# Designing a minibinder against a PA14 domain protein

The target is a PA14 domain protein from Roseobacteraceae. The site combines strand residues with neighboring loops, presenting a mixture of hydrophobic and charged side chains to a helical binder of 65 residues.

Target sequence: MKSFFAKGLAALSLMVAGAVSAAEIEVSPANPQPSGLKSGLKVSYYTGERSVRTVSNAKQRLSKAKPGTPLSGFNYPDKGRGAEVLTSGLAELVVADISGYIKFPAAGTYDLEFFSNDGSEIWIDGKQVAKLNGISPCASAGRPKIKVPSAGWYDFKAVYFQKEGTACLESEWKAPGGKRQLIPNSAFGYK

Starting binder sequence: SKRAEIRSLLRQIRDAREFARESLREARYYARRRDDRDMYRYYALRRIYQLGKIIRLRRMLADVL

Co-folded model of the target and the binder:
């Protein structure tokens, strides 16, 4: 005979009506602080392979990536099918290895959000802050809270892939005491 | 510049509206056919994202104006 007692344990898992605050990720500034940075982010591309469907697949191809035109920042919105993916000159089958620095203008806790189509993984100060691990329409890769000890430049890296259709790679933040906005291109730099 | 930022936000709002409508049409198409769950889910998620983006971009535009 079926028992109703096992059903009580499953009901306990839905105590999420209130927001659970994400743990703050503490980051350290680049040391030494970089100077004379070029605006944007460095990028290298690996292209033309249909089997890239996860961030792990993308990472396995990075040794074959070749330098591309730098990104202007981290805000490449969905522009429909057939649009160029980032700066790649292609509309599909793109893996991107992105690196540089992000500038936080003040100390405090920042609420960040990253979005990608398809997948992505993003690090600040070598710590993972967001990940979207698969084929996806433009969707959130995470909403990290970043504890920034001082104004300045922080190491920034991302891995991104897109298979076909459309693409996006976007970022937003709410600075301490501020309002939510697109992270401006001026917040990014590279050597 | 402030003007360039306003134009960029307006363009993005316009595009997000178009993509939300397109995604609704595609989701309805796949919902009516013999069930293609992956394609239905894809366009349903795309619509949800685009609607949320419109809300956020409108708030950002209001803050700039």
């Amino acid at each position: 005979m079926k028992s109703f007692f096992a059903k009580g344990l499953a009901a306990l898992s839905l105590m999420v009506a209130g927001a659970v605050s994400a743990a703050e990720i503490e980051v350290s500034p680049a040391n030494p602080q970089p100077s004379g940075l070029k605006s944007g982010l460095k990028v290298s591309y690996y292209t033309g392979e249909r089997s890239v469907r996860t961030v792990s697949n993308a990472k396995q191809r990075l040794s074959k990536a070749k330098p591309g035109t730098p990104l202007s920042g981290f805000n490449y919105p969905d522009k429909g099918r057939g649009a160029e993916v980032l700066t790649s000159g292609l509309a599909e089958l793109v893996v991107a290895d992105i690196s540089g620095y992000i500038k936080f203008p003040a100390a405090g806790t920042y609420d960040l959000e990253f979005f990608s189509n398809d997948g992505s993984e993003i690090w600040i100060d070598g710590k993972q802050v967001a990940k979207l691990n698969g084929i996806s329409p433009c969707a959130s890769a995470g909403r990290p809270k970043i504890k920034v000890p001082s104004a300045g430049w922080y190491d920034f890296k991302a891995v991104y892939f897109q298979k076909e259709g459309t693409a996006c790679l976007e970022s937003e933040w709410k600075a301490p005491g501020g309002k939510r906005q697109l992270i401006p291109n001026s917040a990014f730099g590279y050597k | 510049s402030k003007r360039a930022e306003i134009r960029s936000l307006l363009r993005q709002i316009r595009d997000a509206r178009e993509f939300a409508r397109e995604s609704l049409r595609e989701a309805r198409y796949y919902a009516r056919r013999r069930d293609d769950r992956d394609m239905y889910r894809y366009y349903a998620l795309r619509r949800i994202y685009q609607l949320g983006k419109i809300i956020r971009l409108r708030r950002m535009l209001a803050d700039v104006l």

The complexes described here are computer models, so every structure and binding outcome is a prediction rather than a measurement.

The binder's second helix supplies most of the starting contacts, running from the target's Ser136 and Pro137, past Phe115 and Glu170, to the loop spanning Lys179 to Leu182. Each design is made from, and compared with, the best so far, called the reference.

## M60R

What happens when arginine takes position 60 on the binder's second helix? The replacement is expected to reduce affinity sharply. Met60 nestles against the target's Glu172, Arg180, Gln181 and Leu182, whereas arginine reaches only Leu182. The binder's Arg56 also loses packing against Glu172 and Arg180, and new polar contacts elsewhere do not compensate. This pocket probably suits a flexible, neutral chain better than a positive charge beside the target's Arg180.

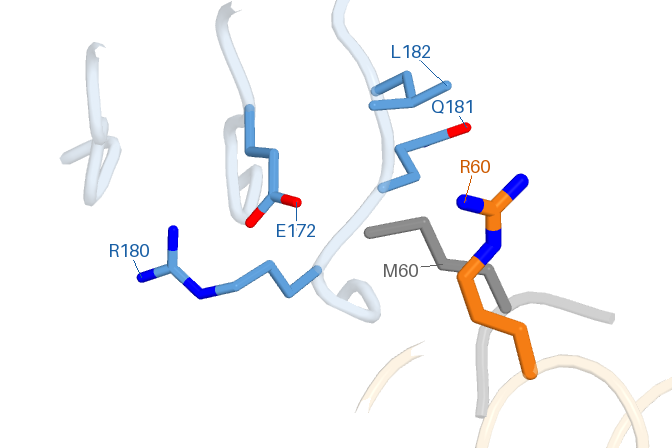
M60R beside the target's Glu172, Arg180, Gln181 and Leu182, with the old side chain gray, the new one orange and target residues blue. Each close-up shows one of several predicted models, with close polar atoms joined by dashes; the text counts only contacts that most of the models share.

## L45K, R46I and K53G

How do these replacements along the second helix fare together? A large drop in affinity is expected, and the model cannot place the binder reliably. In the reference, binder Leu45 only grazes target Pro137, but Arg46 and Lys53 form salt bridges to target Asp78 and Glu170. Neither isoleucine nor glycine can pair with an acid, and glycine tends to destabilize helices, although the individual effects cannot be separated.

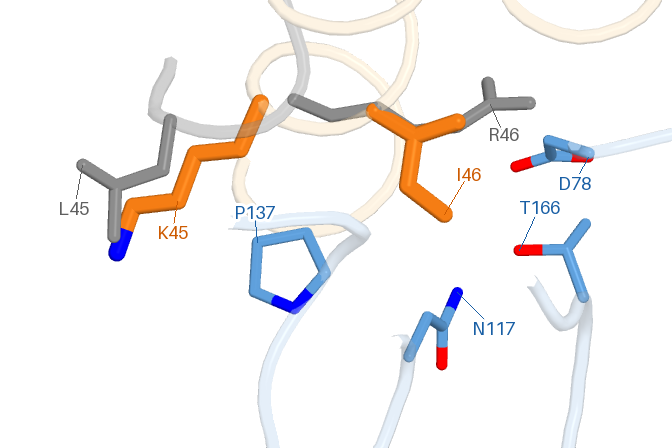
R46I and L45K near the target's Asp78, Asn117, Pro137 and Thr166.

## Y49E and M60R

What if glutamate at binder position 49 accompanies arginine at 60? This design is expected to have much lower affinity, with no dependable binding geometry. Tyr49 normally rests against the target's Phe115 and Cys138 and hydrogen-bonds to Glu170. Glutamate would remove the ring and bring like charges together, but M60R is damaging alone, so the cost of Y49E is unknown.

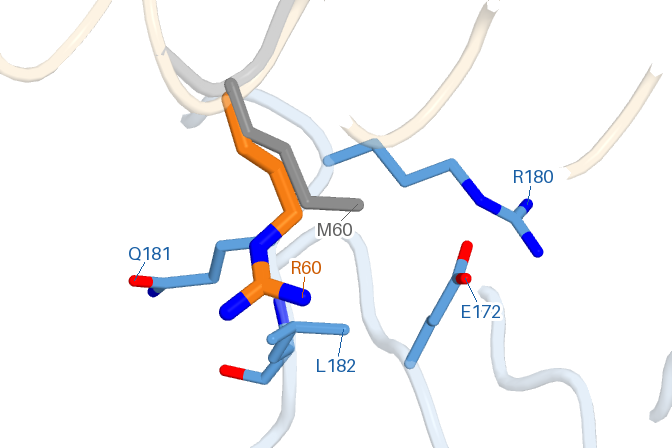
M60R overlaid on the reference pose, with the target's Glu172, Arg180, Gln181 and Leu182.

## Y49N, K53Y and M60D

What follows from asparagine, tyrosine and aspartate at these second-helix positions? Together they are expected to reduce affinity greatly, and the binder's placement becomes uncertain. The design gives up Tyr49's ring, Lys53's charge opposite target Glu170, and Met60's hydrophobic chain, putting an acid near target Glu172. Any of these could contribute.

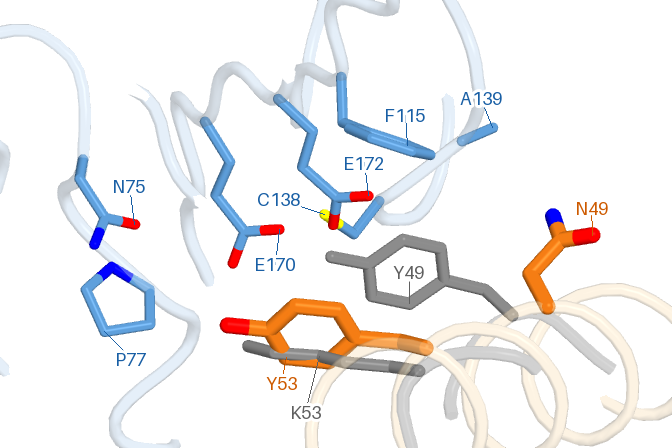
Y49N and K53Y overlaid on the reference pose, near target residues including Pro77, Phe115, Cys138 and Glu170.

## Q12W

How does tryptophan fare at position 12 on the binder's first helix? It is expected to reduce affinity. Gln12 lies at the fringe of the target's Asn75, Pro77 and Leu182, and tryptophan settles against Leu182 alone. The added contact does not explain the loss, though it suggests that bulk is not enough here.

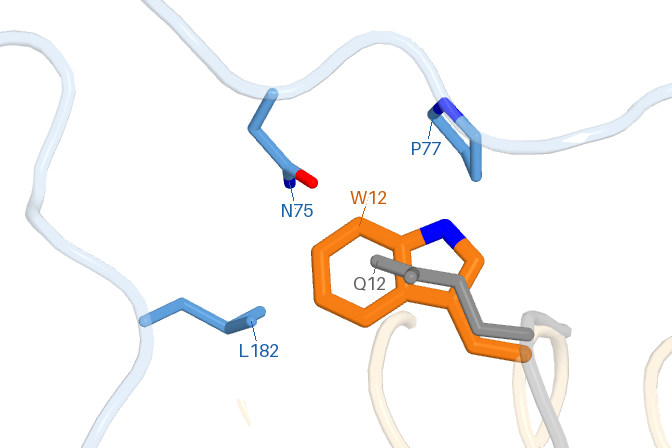
Q12W with the target's Asn75, Pro77 and Leu182.

## L45K

What does lysine at binder position 45 do by itself? The replacement is expected to enhance affinity, and this design becomes the reference. Where leucine only brushes target Pro137, lysine lies against Pro137 and Ala139 and hydrogen-bonds to Ser136. Its long hydrocarbon stem and polar tip appear to suit this edge of the site, even though binder Gln50 loses its hydrogen bond to target Asp78. The earlier loss with L45K therefore probably comes from R46I, K53G or both.

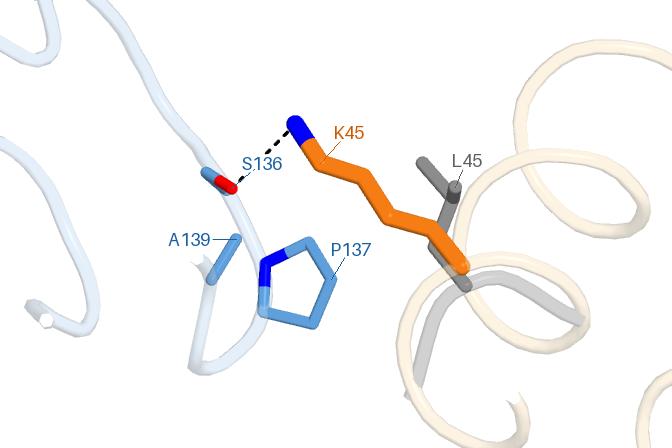
L45K with the target's Ser136, Pro137 and Ala139.

## Q12Y and Y42W

What comes of an aromatic replacement on each binder helix? Affinity is expected to rise, and both replacements join L45K in the reference. Gln12 touches target Pro77; tyrosine keeps that contact, adds Leu182 and hydrogen-bonds to Asn75, a bond tryptophan does not make in its model. At position 42, tryptophan offers a broader ring to the same target residues as tyrosine, Ser136 and Pro137. Either replacement could account for the gain.

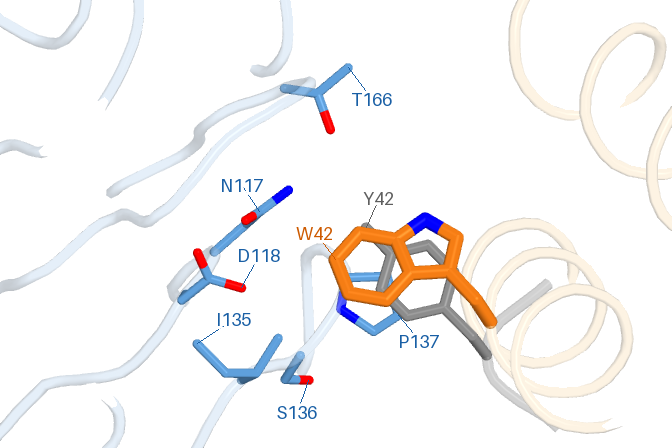
Y42W among target residues including Ile135, Ser136 and Pro137.

## A16S, F19L and R32Y

How does the binder respond to these first-helix replacements? They are expected to enhance affinity, and all are carried forward. Positions 16 and 32 make no persistent target contact before or after. Phe19 spans the target's Asp78, Lys79 and Gly80, while leucine meets only Asp78. Elsewhere, binder Tyr49 gains contact with target Ala139, but Lys45 loses its bond to Ser136 and Arg46 its contact with Pro137. These shifts do not clearly explain the improvement.

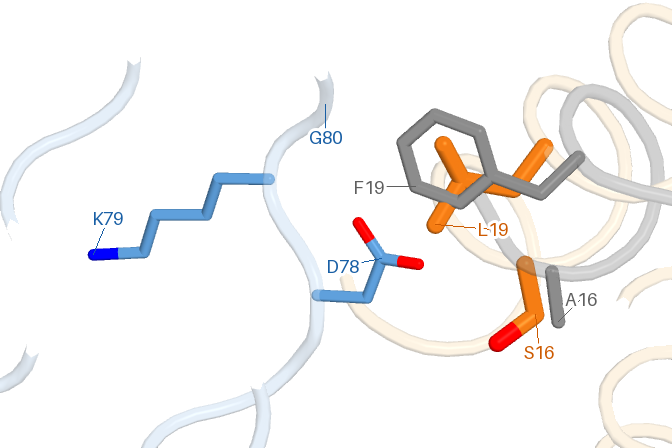
F19L and A16S, with the target's Asp78, Lys79 and Gly80.

## K53M and R56K

What is the effect of methionine at binder position 53 with lysine at 56? The pair is expected to reduce affinity steeply, leaving no trustworthy pose. Methionine cannot reproduce Lys53's salt bridge to target Glu170. Arg56 pairs with target Glu172 and lies against Phe115 and Arg180; lysine keeps the charge but lacks the flat guanidinium group that may suit those neighbors. The blame cannot be divided between them.

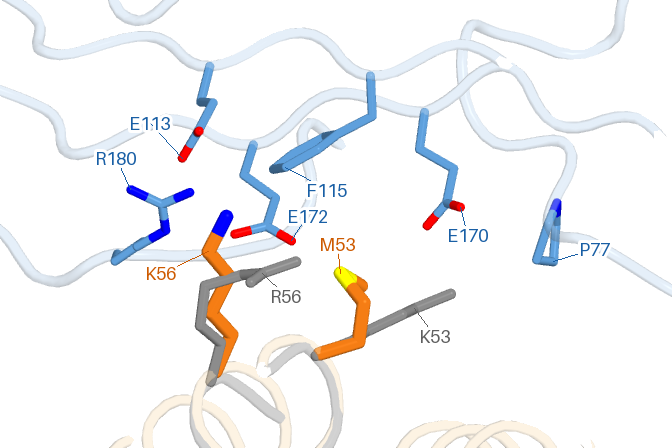
R56K and K53M overlaid on the reference pose, with target residues including Phe115, Glu170, Glu172 and Arg180.

## D63Y

What does tyrosine do near the binder's C-terminus? Affinity is expected to stay about the same, so the reference keeps Asp63. Aspartate both touches target Lys179 and forms a salt bridge with it, while tyrosine retains only the packing. The bridge seems dispensable, perhaps because water weakens charge pairs at an interface's edge.

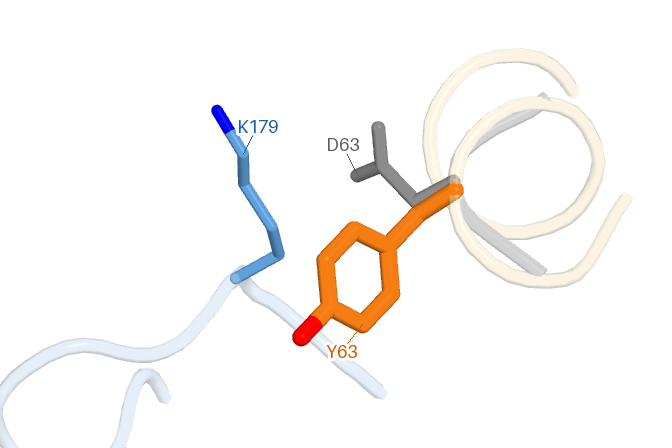
D63Y beside the target's Lys179, with the old binder overlaid on the new pose.

## R56I and L57F

How do hydrophobic replacements at these adjacent binder positions perform? Far lower affinity is expected. Phenylalanine at 57 makes fuller contact with target Leu182 than leucine does, but Ile56 scarcely reaches Glu172, giving up arginine's salt bridge and its contacts with Phe115 and Arg180. Binder Tyr12 also loses its bond to target Asn75, and Met60 its contact with Glu172. Removing arginine is the likelier cause, though it is not isolated here.

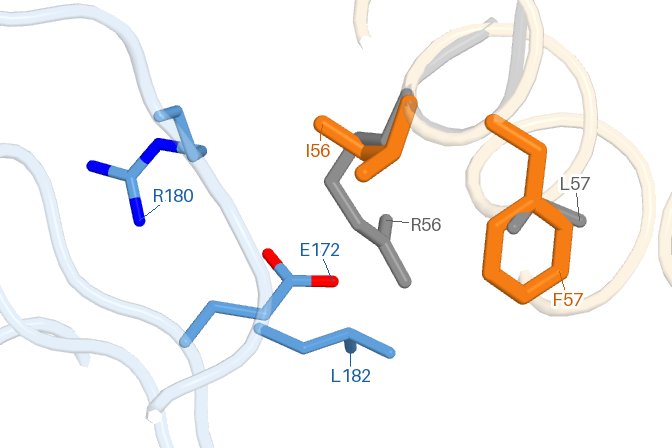
R56I and L57F with the target's Glu172, Arg180 and Leu182, the old binder overlaid on the new pose.

## L19N and Y49F

What happens with asparagine at binder position 19 and phenylalanine at 49? Little change in affinity is expected, and neither is kept. Asparagine trades leucine's packing against target Asp78 for a hydrogen bond to its backbone. Phe49 retains the target's Phe115, Cys138 and Ala139 but cannot bond to Glu170, and binder Arg56 loses its packing with Arg180. The ring at 49 seems to matter more than the hydroxyl, unless Asn19 masks a loss.

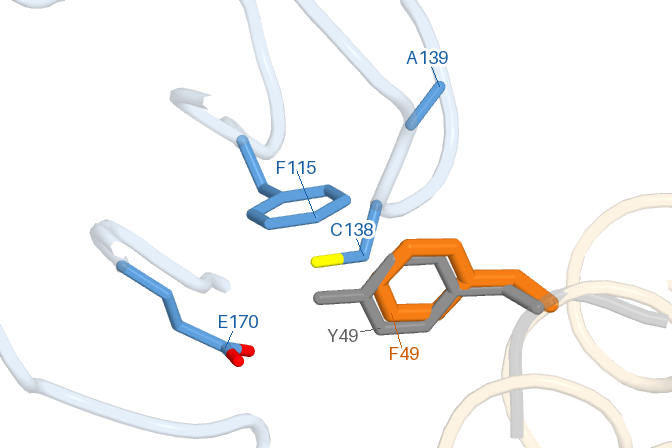
Y49F with the target's Phe115, Cys138, Ala139 and Glu170.

## Y43M, Y49L and R56A

Where does this trio of second-helix replacements lead? It is expected to reduce affinity severely, and no convincing complex emerges. Binder Tyr43 only skims target Arg81, so the other changes are stronger suspects. Leucine lacks Tyr49's flat face and alanine lacks Arg56's reach and charge, probably leaving target Phe115 poorly covered and Glu172 unpaired.

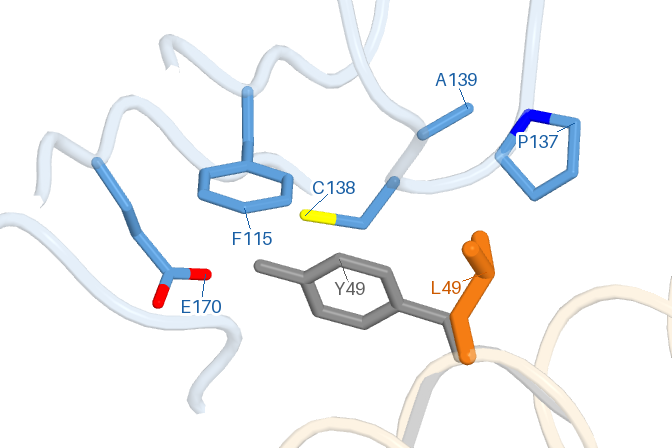
Y49L overlaid on the reference pose, with the target's Phe115, Pro137, Cys138, Ala139 and Glu170.

## R56E

What does reversing the charge at binder position 56 do? This replacement alone is expected to reduce affinity drastically, and the pose is no longer well defined. Glutamate might seem a partner for target Arg180, but it would face Glu172 with a like charge and cover less of Phe115. Arginine's favorable contacts apparently outweigh any repulsion from Arg180.

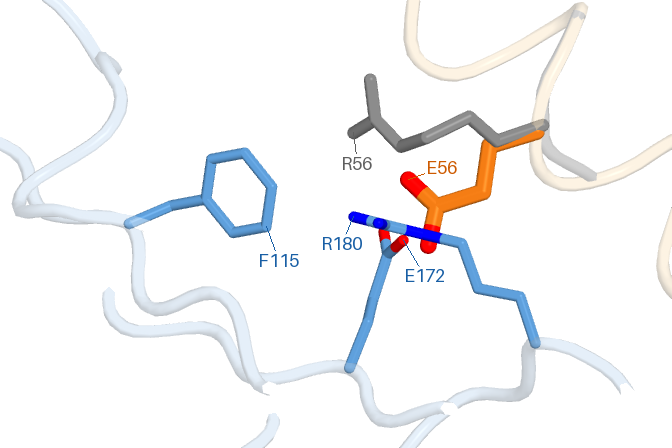
R56E overlaid on the reference pose, with the target's Phe115, Glu172 and Arg180.

## L9I

How does leucine's isomer fare early in the binder's first helix? It is expected to leave affinity essentially unchanged, and the reference stands. Leu9 makes only glancing contact with target Leu182, and isoleucine makes no lasting contact, suggesting this position contributes little to the interface.

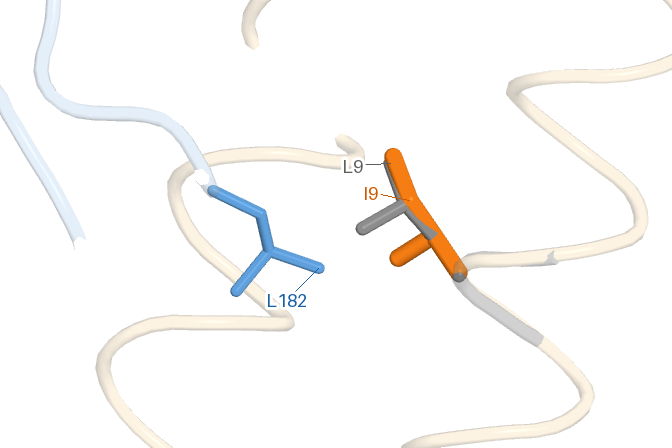
L9I with the target's Leu182.

## Y43I, Y49K and D63L

What results from these replacements spread along the second helix? The design is expected to lose a great deal of affinity, and its docking is unresolved. Binder Tyr43 is marginal, and Asp63 has already tolerated losing its charge, which points tentatively to Y49K. Lysine could in principle pair with target Glu170, but offers no ring to Phe115, Cys138 and Ala139.

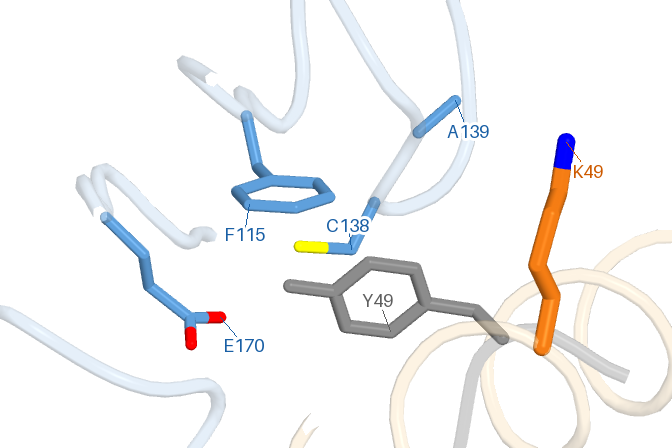
Y49K overlaid on the reference pose, with the target's Phe115, Cys138, Ala139 and Glu170.

## L19F and K53Y

What if phenylalanine returns to binder position 19 while tyrosine takes 53? A large reduction in affinity is expected. Phe19 regains the target's Lys79 and Gly80, and binder Gln50 again bonds to Asp78, while Tyr49 loses Ala139. Tyr53 touches the target's Pro77, Glu170 and Leu182 but forfeits lysine's salt bridge to Glu170. Crowding that acid without balancing its charge may be costly, although undoing F19L could contribute too.

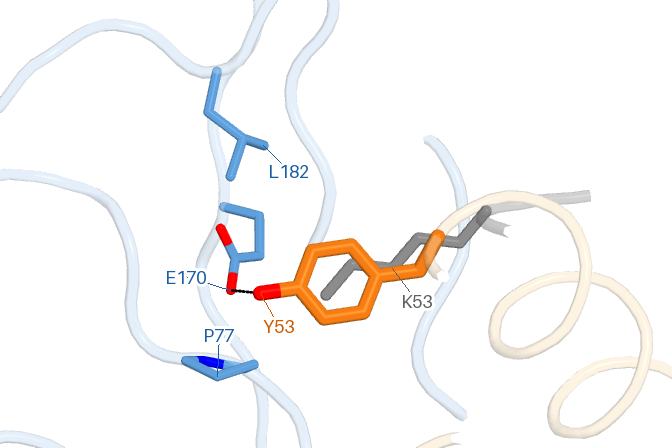
K53Y with the target's Pro77, Glu170 and Leu182.

## The resulting design

The best design carries Q12Y, A16S, F19L, R32Y, Y42W and L45K. It is expected to enhance affinity greatly over the starting binder, and its interface is modeled with confidence.

Final binder sequence: SKRAEIRSLLRYIRDSRELARESLREARYYAYRRDDRDMYRWYAKRRIYQLGKIIRLRRMLADVL

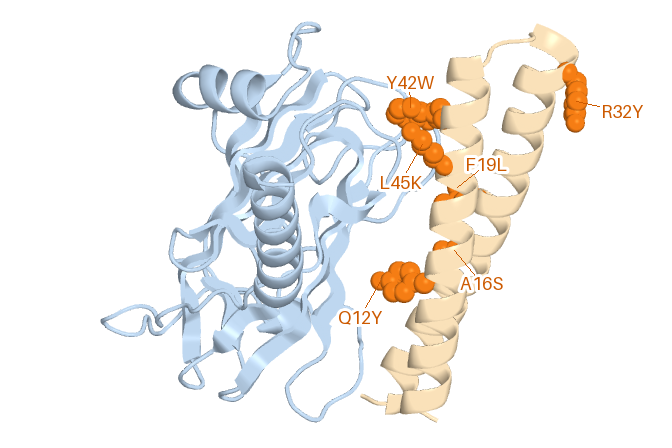
The final complex, with the target pale blue, the binder pale orange and side chains that differ from the start as orange spheres.

## What this target wants from a binder

The predictions favor preserving the core of the binder's second helix: an aromatic ring at 49 against target Phe115 and Cys138, lysine at 53 for Glu170, arginine at 56 for Glu172 and Phe115, and methionine at 60 beside Arg180 to Leu182. Arg46, opposite target Asp78, also appears worth keeping. Single replacements support positions 56 and 60, while the evidence for 46, 49 and 53 comes from combinations.

Predicted gains lie around this core. Lysine is favored at binder position 45, beside target Pro137. Tyr12, bonding to target Asn75, and Trp42, covering Ile135 to Pro137, are favored as a pair, as is Leu19 together with Ser16 and Tyr32. Binder positions 9 and 63 look more forgiving.

The models argue against tryptophan at 12, nonaromatic residues at 49, losing the positive charge at 53, replacing Arg56, or putting a charge at 60.